# Substitutions in a minibinder against an archaeal glutaredoxin family protein

The target was a glutaredoxin family protein from Candidatus Woesearchaeota archaeon.

Target sequence: MIAKKITVYGAVSCPWCVKLKDWLESKKVKFTYVDVAKPENQAKVVEMAQKSGQMGIPVTIIDDDEVIIGFDRDKITKLAGIN

Starting binder sequence: SPMERLVEAFVRVFERHLRENPDPYDRDLRNAVFREVRATSGASDESLIIAFYRAWAEVVEAVKRQQ

Predicted complex (target, then binder):
């Protein structure tokens, strides 16, 4: 099985973002977390907003392709192949 | 600077919307704020998105201090 590239866009103060991050960690899933409030992430945040077509967080992008808006455990589980 | 003025504009619009809906994490609120500033700005979408998230971070901190 080829590992999926999982990127989560969120913020420290965002409750649902923290819940999503904690959930992925509890499943021992490898992922990258992008803090949208950090200046060094500006280019990544622009890309996320353009791909999702909206300004909300969290956003999960899988293999630079599937865009999941909000903390949708069922959709992330299916698309990322989490057991 | 043009970026700082844009950030200030977003802060003002955020503050107005939050008086009616005090949840800065609400998706509809965030999208409404973005649309409102974009409607009256000549700035690029890239600049608008950057300024939006900077302003949102400032606003979230201010709301937390009031609680």
């Amino acid at each position: 099985m080829i590992a999926k590239k999982i990127t989560v866009y969120g913020a420290v103060s965002c409750p649902w973002c923290v819940k999503l991050k904690d959930w992925l960690e509890s499943k021992k899933v490898k992922f990258t977390y992008v803090d949208v409030a950090k200046p060094e992430n500006q280019a990544k945040v622009v890309e996320m907003a353009q791909k999702s077509g909206q300004m909300g967080i969290p956003v999960t992008i899988i293999d630079d392709d599937e865009v999941i808006i909000g903390f949708d455990r069922d959709k992330i589980t299916k698309l990322a192949g989490i057991n | 600077s043009p970026m700082e003025r844009l950030v200030e504009a977003f802060v003002r619009v955020f503050e107005r919307h939050l008086r009616e809906n005090p949840d800065p994490y609400d998706r509809d609120l965030r999208n409404a704020v973005f649309r409102e500033v974009r409607a009256t700005s000549g700035a690029s979408d890239e600049s608008l998105i950057i300024a939006f998230y900077r302003a949102w971070a400032e606003v979230v901190e201010a709301v937390k201090r009031q609680q």

All structures here were modeled, so every effect on binding is a prediction rather than a measurement.

## Trial 1: F52Y

According to the prediction, the F52Y variant bound the target worse than the starting design, which was retained. Both Phe52 and Tyr52, in the binder's third helix, lay against target Met55, but binder Asn31 lost its contact with target Gln54. The added hydroxyl may have suited the nonpolar methionine side chain poorly.

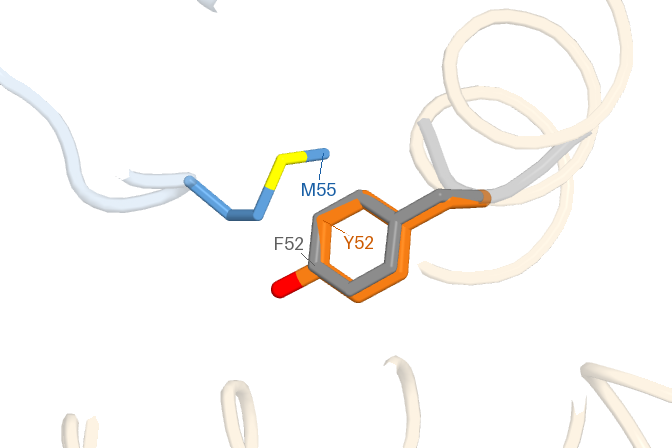
F52Y beside target Met55, with the old side chain in gray, the new one in orange and the target residue in blue. Dashes in these pictures mark polar contacts in a single prediction; the text goes by what most predictions agree on, which may be fewer bonds.

## Trial 2: I49M

With the starting design as the baseline, I49M lowered predicted affinity and was dropped. Ile49, in the binder's third helix, touched target Val45, Val46, Ala49 and Met55. Methionine exchanged Val45 for the target's polar Gln50, and binder Asn31 again lost target Gln54. A flexible, unbranched chain probably fitted this hydrophobic patch less well.

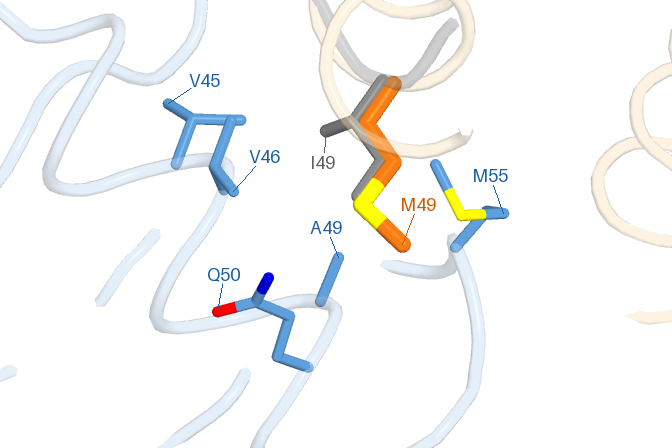
I49M with target Val45, Val46, Ala49, Gln50 and Met55.

## Trial 3: W56F

Judged against the starting design, W56F improved predicted binding, and the variant became the best design so far. Trp56, in the binder's third helix, met target Ala11 and Ile57, whereas phenylalanine kept only Ala11. Binder Tyr25 gained contact with target Ile57, and binder Arg30 lost target Gly56. The smaller ring may have let its neighbors settle better, though the contacts gave no clear explanation.

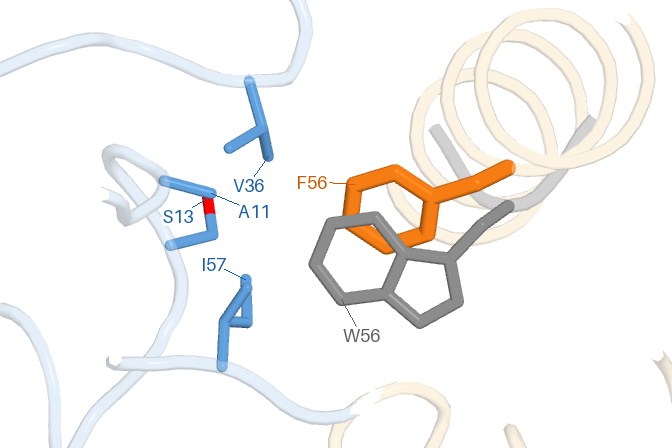
W56F with target Ala11, Ser13, Val36 and Ile57.

## Trial 4: Y25Q

Y25Q was predicted to make the binder far looser than the best design so far, and was discarded. Tyr25, in a binder loop, rested against target Ser13, Cys14, Pro15 and Ile57. Glutamine hydrogen-bonded to the Ser13 backbone and still touched Cys14 and Pro15, but not Ile57.

Elsewhere, binder Arg30 moved its hydrogen bond from the backbone of target Met55 to that of Ile57 and regained Gly56. Binder Tyr53 gained target Met48, while binder Phe56 lost target Ala11. The new contacts apparently could not replace a broad aromatic ring against the target.

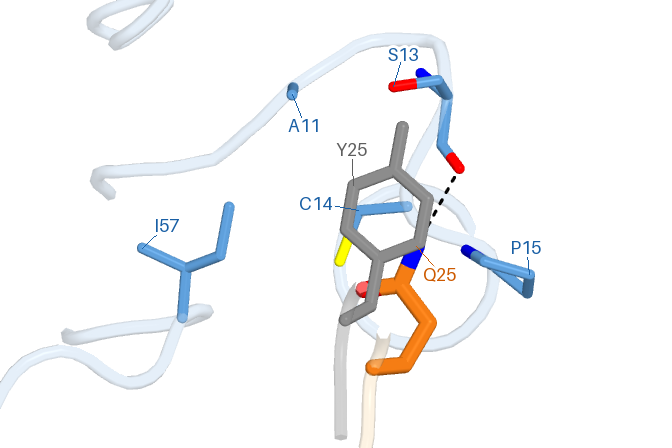
Y25Q with target Ala11, Ser13, Cys14, Pro15 and Ile57.

## Trial 5: N31Y

The N31Y variant was expected to lose much of the affinity of the best design so far, and was set aside. Asn31, in the binder's second helix, touched target Gln54 and hydrogen-bonded to the backbone of target Met55. The tyrosine variant could not be placed reliably on the target, so its contacts were unknown. The ring may have been too large to sit so near the backbone.

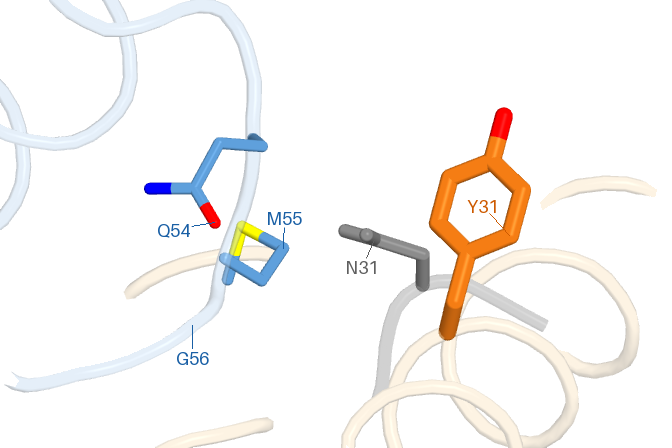
N31Y with target Gln54, Met55 and Gly56.

## Trial 6: I49V

According to the prediction, the I49V variant bound far worse than the best design so far, so the binder kept Ile49. Valine preserved the contacts with target Val46, Ala49 and Met55 and added Val45. However, binder Tyr25 lost target Ile57, and binder Phe56 lost target Ala11. The local contacts did not explain so large a drop, although the shorter side chain may have filled the space less completely.

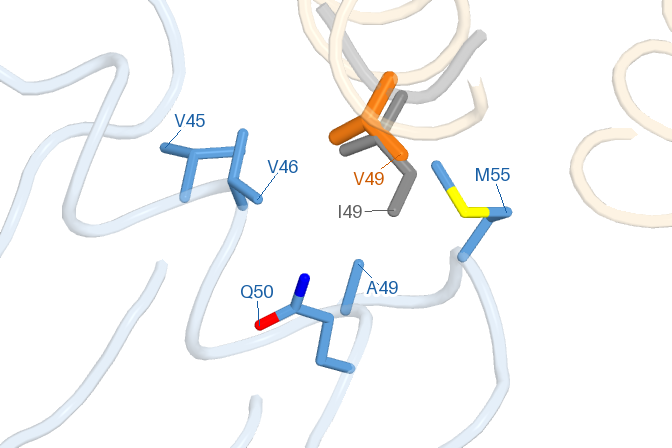
I49V with target Val45, Val46, Ala49, Gln50 and Met55.

## Trial 7: N31L

With the best design so far as the baseline, N31L sharply lowered computed affinity and was rejected. No trustworthy bound structure emerged to compare with asparagine's contacts at target Gln54 and Met55. Leucine is close to asparagine in size, but its side chain cannot form hydrogen bonds. Together with N31Y, this suggested that the position needed the polar amide, and that modest size was not enough.

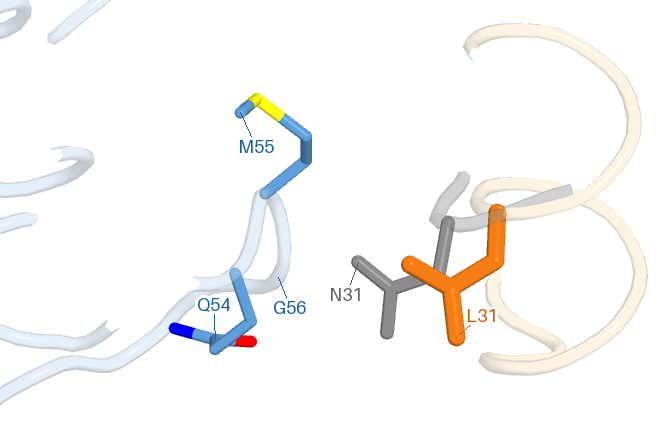
N31L with target Gln54, Met55 and Gly56.

## Trial 8: R30M

Judged against the best design so far, R30M greatly improved predicted binding, and it was carried forward alongside W56F. Arg30, in the binder's second helix, touched target Met55 and hydrogen-bonded to its backbone. Methionine instead lay against target Gly56, while binder Tyr25 lost target Ile57 and binder Phe56 lost target Ala11.

These contacts alone did not account for the gain. One possibility is that stripping water from the charged arginine cost more than its hydrogen bond returned, whereas neutral methionine could cover the glycine cheaply.

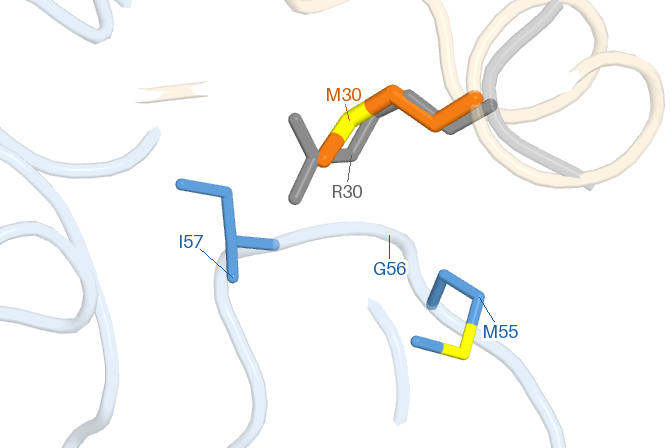
R30M with target Met55, Gly56 and Ile57.

## Trial 9: Y25E

In the model, Y25E made the binder looser than the best design so far, and it was not kept. Tyrosine had spanned target Ser13, Cys14 and Pro15, but glutamate touched only Cys14, hydrogen-bonding to its backbone. As with glutamine, a hydrogen bond seemed a poor exchange for the ring.

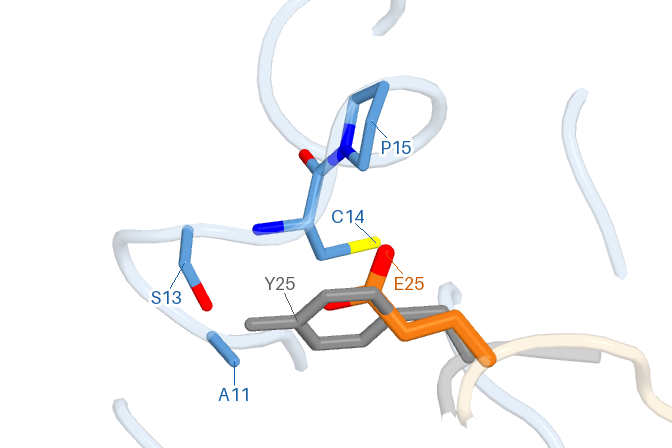
Y25E with target Ala11, Ser13, Cys14 and Pro15.

## Trial 10: I50V

The I50V variant was expected to keep roughly the affinity of the best design so far, which stayed unchanged. Ile50, in the binder's third helix, reached target Gln42 and Val46, and valine reached only Gln42. The lost contact probably mattered little, in contrast to the sensitive fit of neighboring binder Ile49.

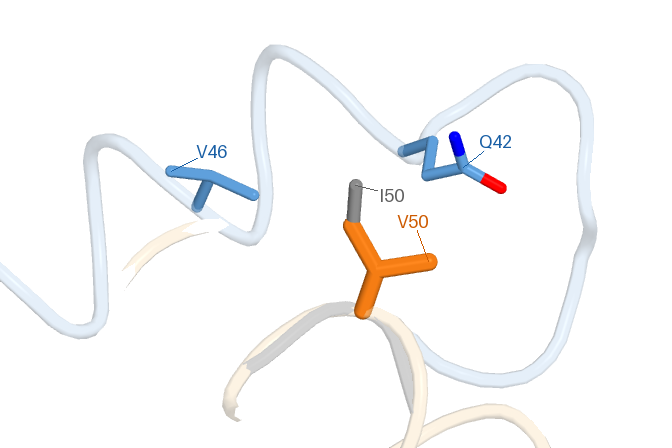
I50V with target Gln42 and Val46.

## Trial 11: R54T

According to the prediction, the R54T variant bound about as well as the best design so far, and it was not adopted. At this position in the binder's third helix, both arginine and threonine merely grazed target Gln42. That peripheral location likely made length and charge unimportant.

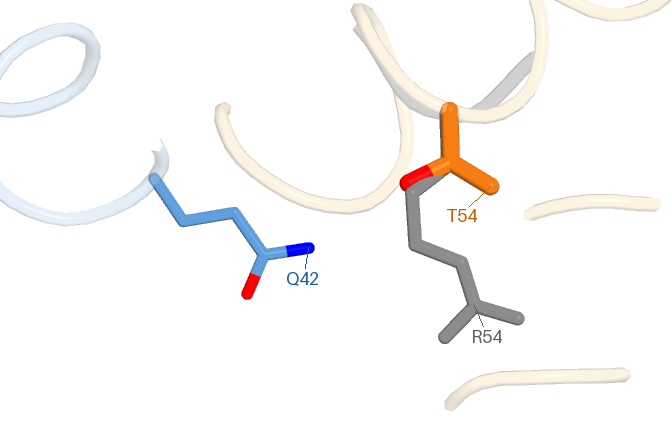
R54T with target Gln42.

## Trial 12: F34W

With the best design so far as the baseline, F34W left predicted affinity about level, so the binder kept Phe34. From the binder's second helix, either ring leaned on target Met55. Tryptophan's extra surface found no new partner.

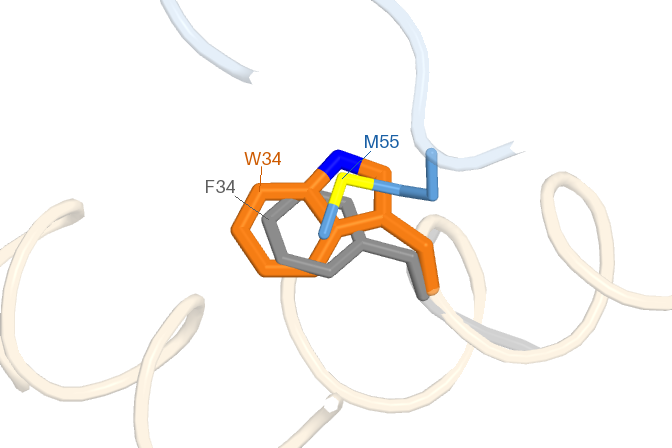
F34W with target Met55.

## Trial 13: F34M

Judged against the best design so far, F34M brought essentially no change in computed binding and was not carried forward. Methionine maintained the contact with target Met55, which binder Met30 now also touched, and binder Asp45 gained a hydrogen bond to target Gln50. Position 34 appeared to accept varied large hydrophobic side chains, aromatic or not.

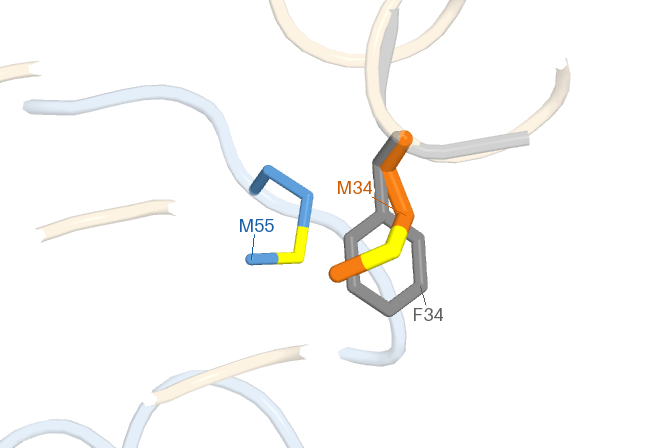
F34M with target Met55.

## Trial 14: F52V

F52V was predicted to give a much looser binder than the best design so far, and was dropped. Phenylalanine had sat against target Met55, which valine scarcely reached, and binder Glu46 lost target Val46. Gains elsewhere did not compensate: binder Met30 touched target Met55, binder Asn31 hydrogen-bonded to target Gln54, and binder Phe56 met target Ala11. Taken with F52Y, this suggested a need for both reach and nonpolar character.

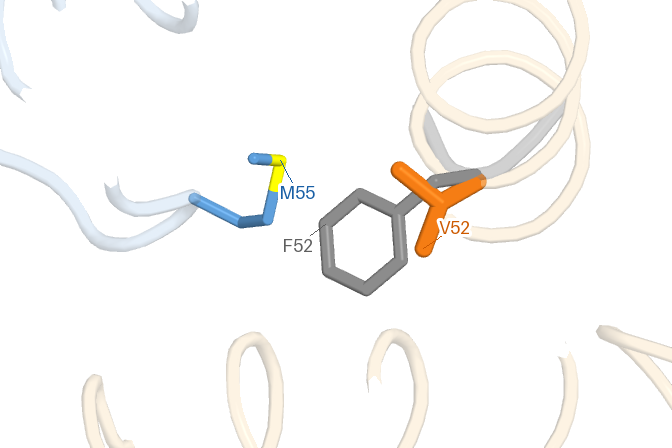
F52V with target Met55.

## Trial 15: R27S

The R27S variant was expected to roughly match the affinity of the best design so far, and did not replace it. Arg27, in the binder's second helix, lay against Ile69 on a target strand. Serine gave up that contact and only brushed target Gly56 and Ile57, suggesting that reaching Ile69 brought little net benefit.

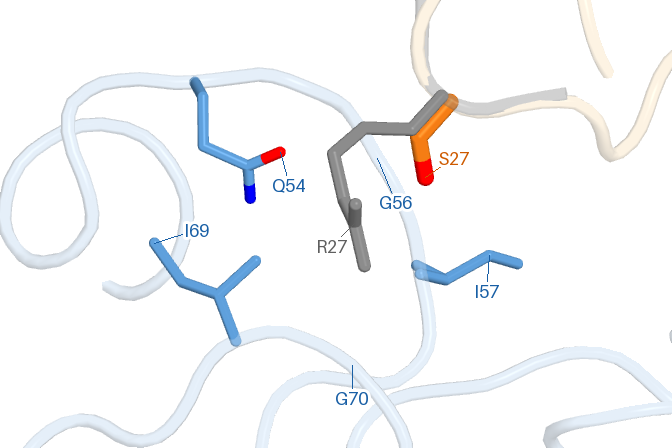
R27S with target Gln54, Gly56, Ile57, Ile69 and Gly70.

## Trial 16: Y53F

According to the prediction, the Y53F variant bound much like the best design so far, so tyrosine stayed. Tyr53, in the binder's third helix, nestled among target Val36, Val45 and Met55 and hydrogen-bonded to the Met55 backbone. Phenylalanine lost that bond, kept the nonpolar contacts and added target Met48. The ring probably mattered more than the hydroxyl.

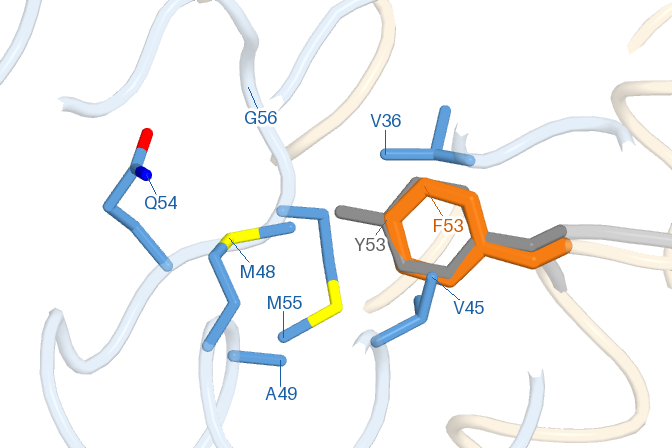
Y53F with target residues including Val36, Val45, Met48 and Met55.

## The final design: R30M and W56F

The best design overall combined R30M and W56F, and was predicted to bind far better than the starting design. In its confidently modeled interface, binder Ala57 touched target Ala37, and binder Phe56 lay against target Val36 and Ile57. The partners of Phe56 varied between models, so its exact placement deserves caution.

Final binder sequence: SPMERLVEAFVRVFERHLRENPDPYDRDLMNAVFREVRATSGASDESLIIAFYRAFAEVVEAVKRQQ

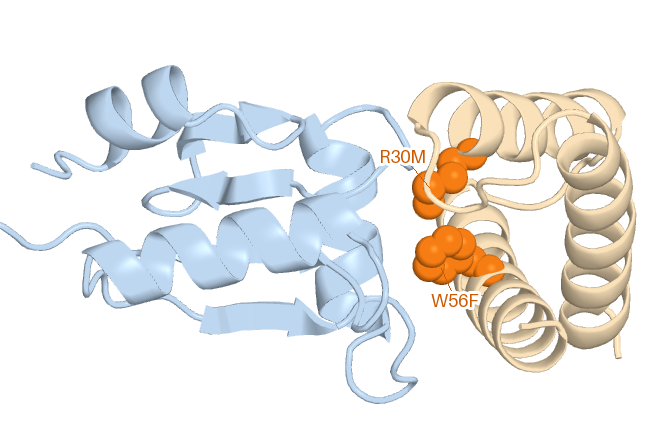
The whole final complex, with the target in pale blue, the binder in pale orange and the R30M and W56F side chains as orange spheres.

## What this target wants from a binder

The predictions favored a largely hydrophobic face around the target's Met55–Ile57 loop and the nearby helix bearing Val45, Val46 and Ala49. The binder positions that appeared to carry the interface were Ile49, fitted to that helix; Phe52, large and nonpolar against target Met55; Asn31, a small amide bonded to the Met55 backbone; and Tyr25, an aromatic ring across target Ser13 to Pro15. The models also preferred methionine to arginine at binder position 30, and phenylalanine to tryptophan at 56.

Binder position 34 accepted other large hydrophobic residues, 53 could do without its hydroxyl, and 27, 50 and 54 tolerated the smaller residues tried. The predictions argued against replacing the ring at 25 with a flexible polar chain, removing the amide at 31, shortening or unbranching 49, and shrinking 52 or giving it a hydroxyl.